# A nanobody against ribosomal RNA large subunit methyltransferase H

The surface this nanobody covered combined a short helix, the loop and strand that follow it, and neighbouring loops rich in charged residues. It belongs to ribosomal RNA large subunit methyltransferase H from a Thermoleophilia bacterium. Nothing was measured: every structure and outcome here came from a computational prediction.

Target sequence: MQVQLARLDLIVVGAPGATYAAACADYERRLSRYVRSEVHEVKGEPLQRGDAAVLAAEGERITKVLDRLVPPGRGMGATAATIAICDPRGEQLTSEQLTERLLSASHLVLIIGGACGIAPDVDARARTSISFGRITMPHQLARVVATEQLYRAFRIARNEPYHH

Starting nanobody: QVQLVESGGGLVQAEGSLRLSCLVSGDTFDIYYVGWYRQAPGKQREFVARIDGNGNLLYADSVRGRFTISKDNSKKTLYLQMGSLQPEDTAVYYCRLRNSRFYWGQGTQVTVSS

Folding the sequences together gives this model.
């Protein structure tokens, strides 16, 4: 498979705590050897504010980053960014299918929401939605899984030992 | 294949009401995440209302108390009851259905005259 991906941007809510920090750092570093990549951490909201308020505030922060990376009204054509979201209700794919889906775009923006999910206005900008299963997991663990799967995708695409 | 067809748009006087419908046709996929969005001329598309997979409702602040989203699974139809309409509600209204794939309708025009 010919890799087309030249730029990877991850938009995530919050920072990893002690539990996930080392794993996030490791896979994100491995990814940087294959692709120009950046992680954009936006501030999360306390869940006590209620789902609607949390979604609205986190959604505004994600939108500011997204508008900078993929300005509205642009992206019609072959060089358009692919905006993807991680969501338990998204498409469940094999590692080989993820490789084809995610590495075929020139620019990928992957969004991992907070505990309340992803605001509707952010969701509406996505072209694809991927799932790591119907189970629920902490969003910083989902960040580890997503970055590991992207790293695995590069190993698959380059026919390098890692995937069996 | 899944198709979404909106209807019920039109011209209405301020403070009036309209009911939009979105008929889902094609295969028999369940509707998991359904919503309405709108786009006024020269503006970005914006969220109006949605029903999530657990049946929870969410409304944009600008329409809360005036609009009601509902669905009828037996008829595979989404509804948006719009009341107390204002000129600022003038837009093309789109229904959206999302499961593992993304589906948009072609839109229906709503025009609110003062």
């Amino acid at each position: 498979m010919q890799v087309q991906l030249a730029r990877l941007d991850l938009i995530v809510v919050g920072a990893p705590g002690a539990t996930y920090a080392a794993a996030c750092a490791d896979y994100e570093r491995r990814l940087s050897r294959y692709v120009r990549s950046e992680v954009h951490e936006v501030k999360g909201e306390p869940l006590q504010r209620g789902d609607a308020a949390v979604l609205a505030a986190e959604g505004e922060r994600i939108t500011k980053v997204l508008d900078r990376l993929v300005p509205p009204g642009r992206g019609m054509g072959a060089t358009a960014a692919t905006i993807a979201i991680c969501d338990p209700r998204g498409e469940q794919l094999t590692s080989e299918q993820l490789t084809e889906r995610l590495l075929s775009a020139s620019h990928l923006v992957l969004i991992i929401g907070g505990a309340c999910g992803i605001a509707p206005d952010v969701d509406a900008r996505a072209r694809t939605s991927i799932s790591f299963g119907r189970i629920t997991m902490p969003h910083q663990l989902a960040r580890v899984v997503a970055t590991e799967q992207l790293y695995r995708a590069f190993r698959i695409a380059r026919n390098e030992p890692y995937h069996h | 294949q899944v198709q979404l067809v909106e209807s019920g748009g039109g011209l209405v006087q301020a403070e009036g009401s309209l009911r939009l419908s979105c008929l889902v046709s094609g295969d028999t996929f369940d509707i998991y995440y359904v919503g309405w969005y709108r786009q006024a001329p020269g503006k970005q598309r914006e969220f109006v209302a949605r029903i999530d997979g657990n049946g929870n409702l969410l409304y944009a602040d600008s329409v809360r108390g005036r609009f009601t989203i509902s669905k009828d699974n037996s008829k595979k139809t989404l509804y948006l009851q719009m009341g107390s309409l204002q000129p600022e509600d003038t837009a093309v209204y789109y229904c959206r259905l999302r499961n593992s794939r993304f589906y948009w309708g072609q839109g229906t025009q709503v025009t609110v005259s003062s």

Numbering is sequential along each chain and follows no antibody scheme. Initially, the binder's framework residues Y37, F47 and W104 covered the target helix around P120 and A124. In CDR3, R96 and R98 formed salt bridges with target D123, and R98 also reached target D87. Each variant was built on the current lead and compared with it.

## CDR2 and CDR3 along the helix and strand

The first variant was R50K/D52S/F102Y. Binder R50 had grazed target P120, D52 had no consistent partner, and F102 had lain along target A126 to S129. Predicted binding was much weaker. No reliable pose emerged, so the loss could not be traced to one mutation.

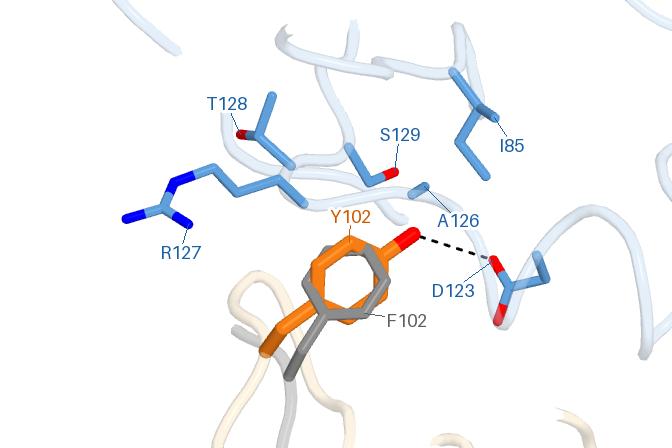
F102Y near target I85, D123 and A126 to S129, with the old side chain gray, the new one orange and target residues blue. Dashes in these pictures mark polar contacts in a single prediction; the discussion ignores those that don't recur across predictions.

R96N/S100W replaced the arginine that held target D123 by both side chain and backbone, and a serine resting against target E91. This was predicted to be severely damaging, and the complex could not be placed with confidence. Losing the salt bridge and adding a bulky indole were both plausible causes.

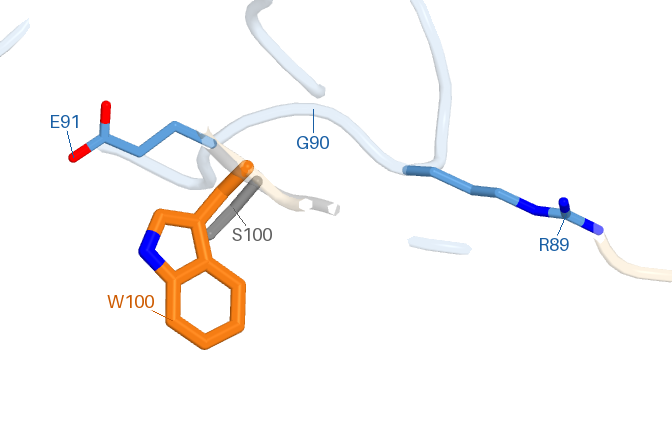
S100W laid onto the earlier design's pose, beside target R89, G90 and E91.

R50K was then tried alone, at its glancing contact with target P120. It was a far poorer predicted binder, again without a dependable pose, and so could have accounted for the first result by itself. Lysine keeps the charge, which suggests that arginine's reach or flat guanidinium group mattered, although so light a contact did not explain the size of the effect.

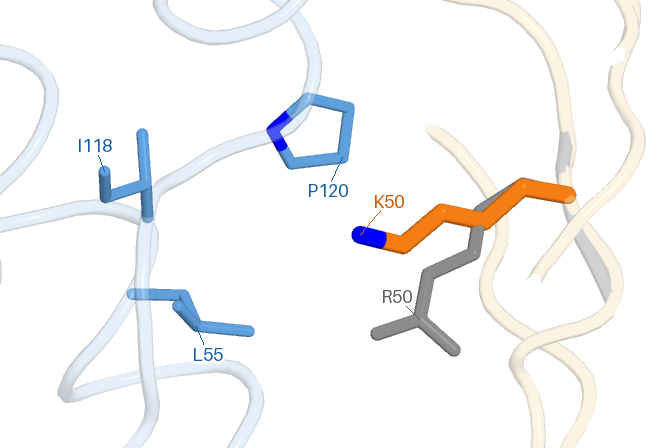
R50K laid onto the earlier design's pose, near target L55, I118 and P120.

D52T/R96K/F102W changed the unengaged binder D52, the arginine on target D123 and the phenylalanine on target A126 to S129. The variant was predicted to bind much worse, and its placement was uncertain. Lysine may have been unable to reproduce arginine's hydrogen bonds, or tryptophan may have been too large.

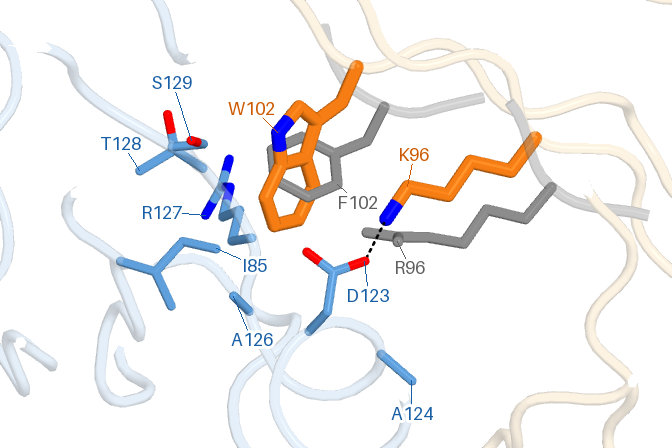
F102W and R96K with target I85, D123, A124 and A126 to S129.

## CDR1 and the rim of the interface

I31V shortened a CDR1 side chain that had no regular contact with the target. The mutation was predicted to be advantageous and gave the new current lead. Valine stayed clear of the target too, and binder R98 no longer nestled against target D123, so the contacts offered no explanation for the gain.

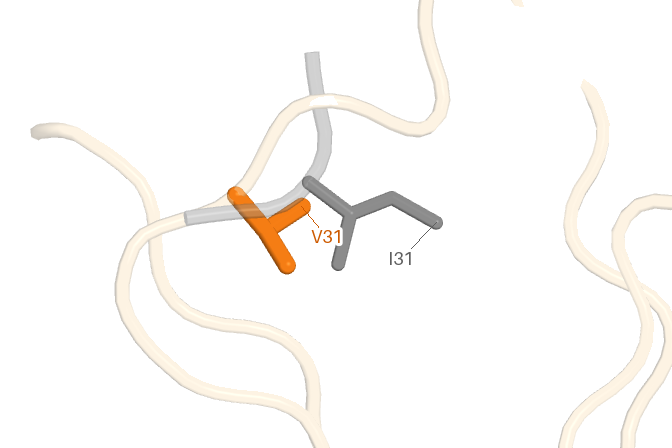
I31V, with no target residue close enough to be drawn.

S100H/R101Y/F102H altered three consecutive CDR3 residues. Binder S100 and R101 had touched target E91, the arginine through a salt bridge, while F102 had covered target I85 and A126 to S129. Predicted binding was weaker. All three replacements made hydrogen bonds: H100 to the target's G90 backbone, Y101 to E91, and H102 to the A126 backbone and S129. These apparently did not make up for the lost salt bridge and the lost ring contacts with target I85 and R127.

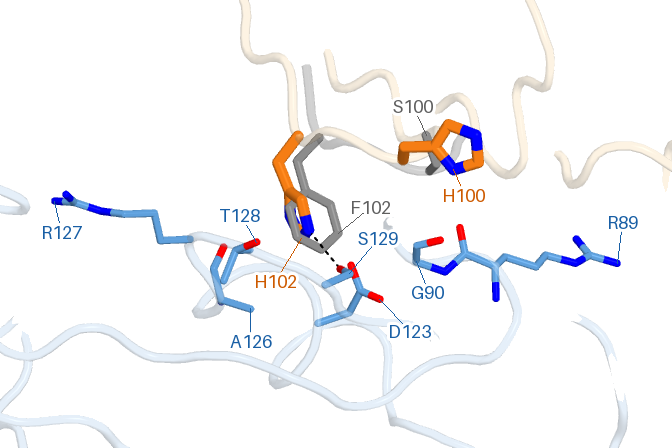
F102H and S100H with target R89, G90, D123 and A126 to S129.

L58E put a carboxylate where a CDR2 leucine had leaned on target P120. It was a poorer predicted binder. The glutamate found no lasting partner, binder Y37 let go of target P120 and W104 left target A124, although Q44 gained contact with target R125. In this setting, leucine probably helped seat the framework on the helix.

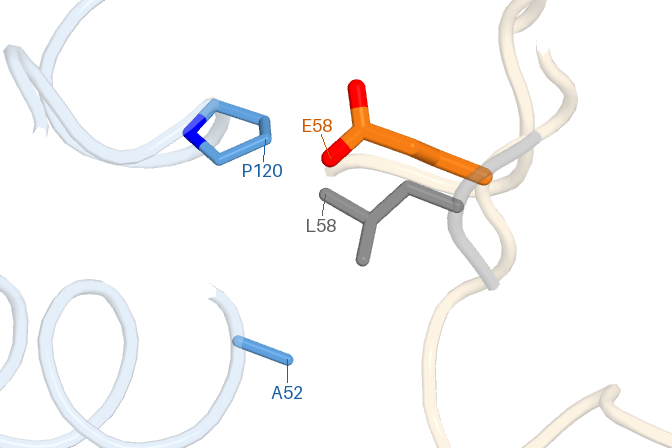
L58E beside target A52 and P120.

## The target loop from R89 to E91

In Y32D/R50W/S100L, the outgoing tyrosine had rested on target R89, the arginine had brushed target L55, I118 and P120, and the serine had met target E91. The combination was predicted to be very damaging and yielded no trustworthy pose. Given the R50K result, removing that arginine was the chief suspect.

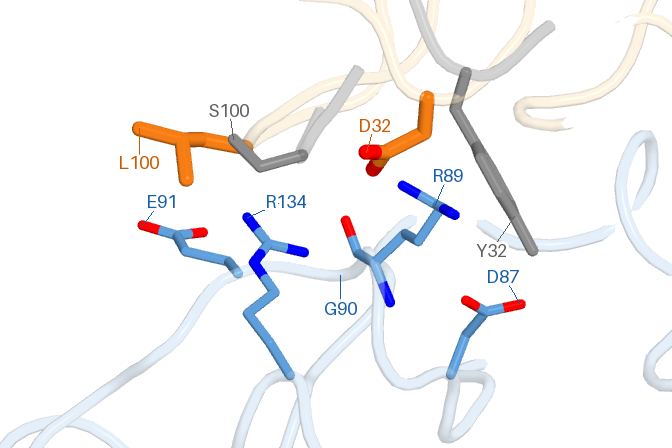
S100L and Y32D with target D87, R89, G90, E91 and R134.

Y32L/R50F/S100R changed the same positions, facing target R89, the P120 region and E91. It too was predicted to bind far worse, with no settled binding mode. Arginine at binder position 100 might in principle have paired with target E91, but the loss of R50 could have masked any benefit.

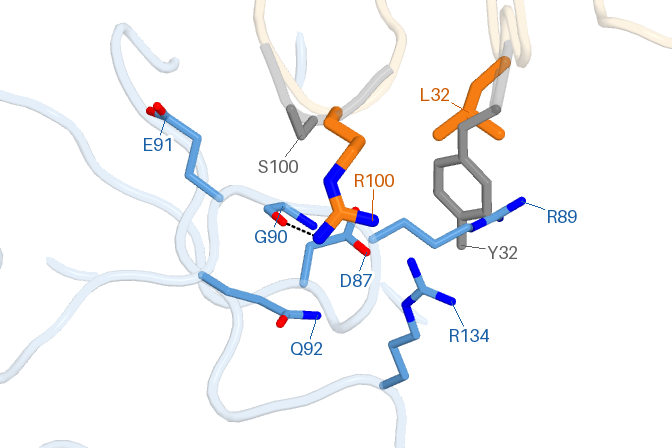
S100R and Y32L among target D87, R89 to Q92 and R134.

Y32D/L58E/S100P replaced the tyrosine on target R89, the leucine on target P120 and the serine on target E91. Predicted binding was much stronger, and all three mutations passed into the current lead.

The pose shifted. Binder D32 lay against target R89, P100 touched target G90 and E91, and E58 only skimmed target P120. Binder Y37 released target P120 and F47 lost its backbone hydrogen bond to target D121. In exchange, Q44 and R45 hydrogen-bonded to the target backbone at V70 and A124, respectively, and Q44 met target R125. Aspartate plausibly complemented the arginine, and proline may have stiffened CDR3, but neither was isolated here. L58E had been unfavorable alone, so its effect may have depended on the pose, or the other mutations outweighed it.

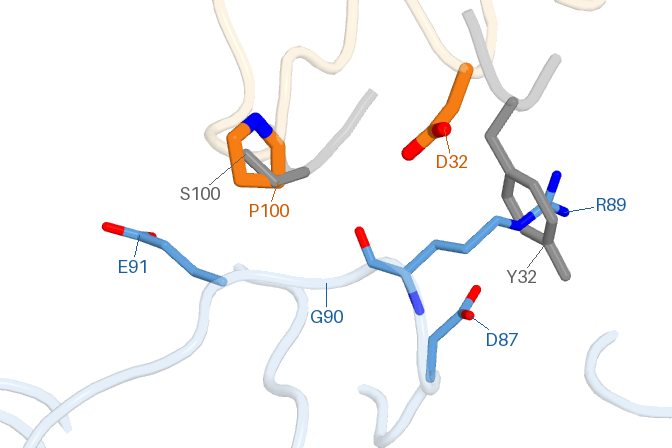
S100P and Y32D with target D87, R89, G90 and E91.

P100K/R101I/F102L removed the proline on target G90 and E91, the binder arginine on target E91, and the ring on target A126 to S129. This was a much poorer predicted binder. K100 made a main-chain hydrogen bond with target E91, I101 scarcely reached that residue, and L102 lost target R127. Binder D32 gained a salt bridge to target R89, but R50 lost one to target D123 and R45 lost its bond to the A124 backbone. The CDR3 changes seem to have unsettled the wider interface.

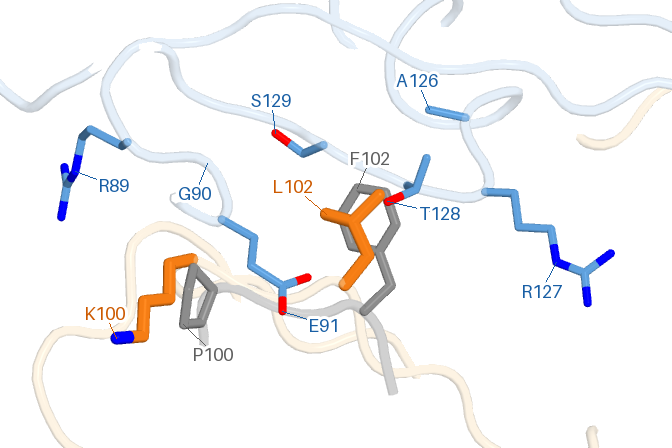
F102L and P100K with target R89 to E91 and A126 to S129.

D32N swapped the carboxylate lying against target R89 for an amide of nearly equal size. Predicted binding became far weaker. Asparagine kept no stable contact with the target, suggesting that in this pose the negative charge held the position against R89.

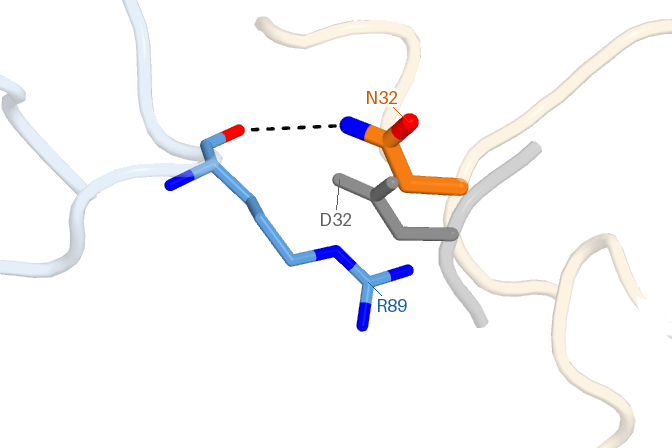
D32N next to target R89.

## The target segment from A126 to S129

F102Y, now on its own, added a hydroxyl to the ring spanning target A126 to S129. It was predicted to bind worse. Tyrosine kept those contacts and hydrogen-bonded to target D123, as did binder Y33, while D32 formed a salt bridge with target R89. The contacts therefore did not explain the decline, though burying a hydroxyl may have carried a cost.

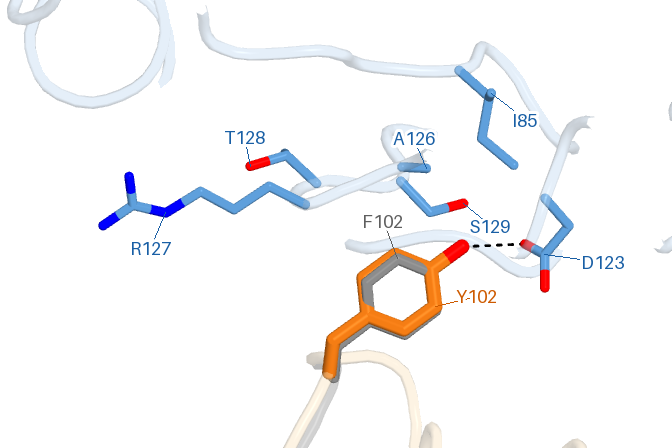
F102Y with target I85, D123 and A126 to S129.

F102L put a branched aliphatic side chain in place of the same ring. The mutation was predicted to be highly damaging. Leucine touched the same target residues, but binder R45 lost its bond to the target's A124 backbone and F47 regained its bond to target D121, a partial return to the earlier arrangement. A flat, nonpolar ring probably fitted this segment best, and F102L alone could have explained the P100K/R101I/F102L result.

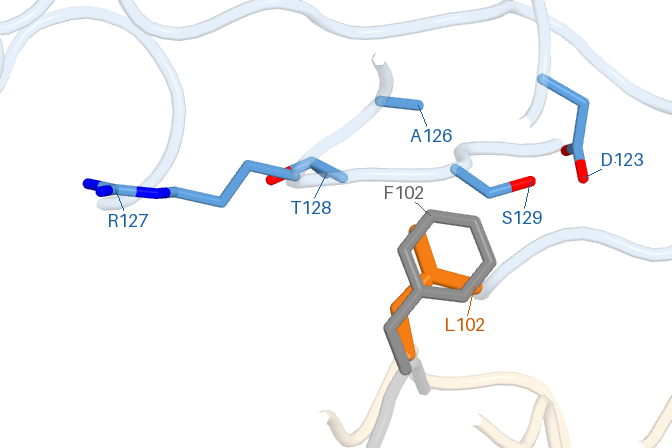
F102L with target D123 and A126 to S129.

## CDR1 and CDR2 around target R89

D32Y/Y33F restored the original tyrosine in place of the aspartate on target R89, and stripped the hydroxyl from binder Y33, which had hydrogen-bonded to that same arginine. The pair was predicted to bind much worse, and no convincing pose remained. This fitted a need for charge at position 32 in the shifted pose, although the hydroxyl could also have mattered.

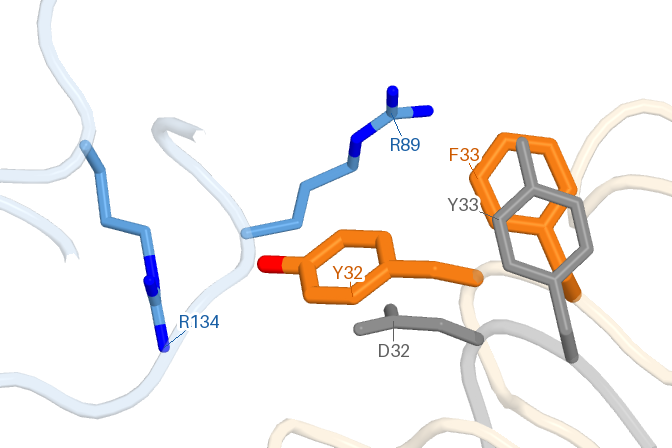
D32Y and Y33F near target R89 and R134.

V34I/G53S slightly enlarged two binder residues, neither of which had regularly touched the target. The variant was a better predicted binder and became the current lead. I34 remained away from the target and S53 just grazed R89. Binder D32 gained a salt bridge to target R89, and Y33 now hydrogen-bonded to and rested on target D123. The mutations may have adjusted the loops indirectly, but the same contacts had appeared with F102Y, so they were not a sufficient explanation.

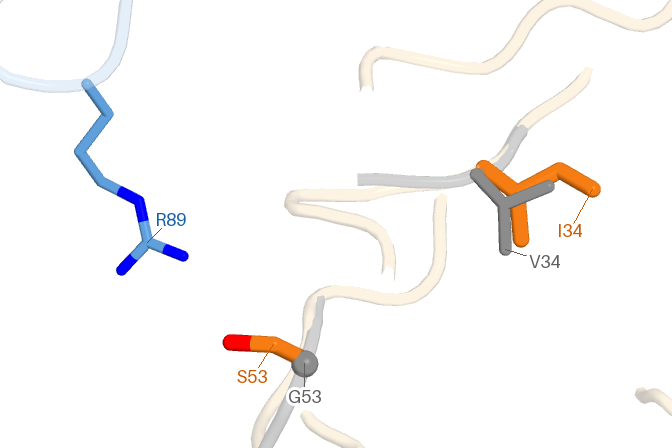
G53S and V34I with target R89.

## What this target asks of a binder

The best design carried I31V/Y32D/V34I/G53S/L58E/S100P. It had a confidently modelled interface and was predicted to bind far better than the starting nanobody.

Final nanobody: QVQLVESGGGLVQAEGSLRLSCLVSGDTFDVDYIGWYRQAPGKQREFVARIDSNGNLEYADSVRGRFTISKDNSKKTLYLQMGSLQPEDTAVYYCRLRNPRFYWGQGTQVTVSS

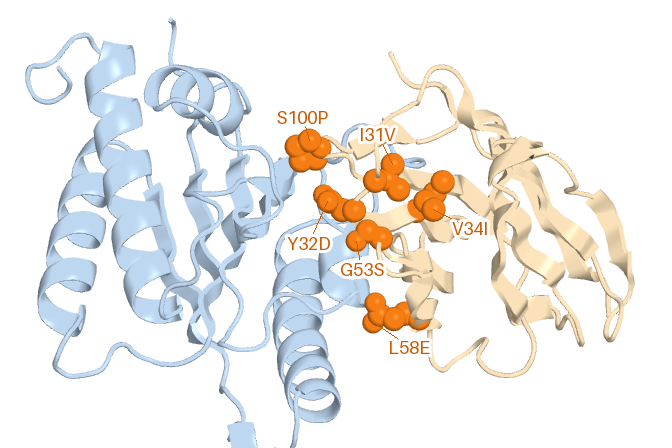
The whole final complex, with the target pale blue, the binder pale orange and side chains that differ from the start as orange spheres.

The predictions favor charge complementarity around a nonpolar ring. In the final model, binder R50 and R96 paired with target D123, R98 with target D87, R101 with target E91, and D32 with target R89. Binder F102 covered target A126 to S129, and P100 sat against target G90 and E91. The framework contributed too, with Q39, Q44 and R45 hydrogen-bonding to the target backbone and Y94 and W104 touching target M76.

Single mutations gave the firmest evidence, favoring arginine at binder position 50, phenylalanine at 102 and, in the shifted pose, aspartate at 32. Support for R96, P100 and R101 came only from combined changes, while R98 and the framework were never varied. The predictions argue against seemingly conservative swaps at the key positions, against trading the 102 ring for leucine or a polar aromatic, and against assuming that extra hydrogen bonds mean a better binder.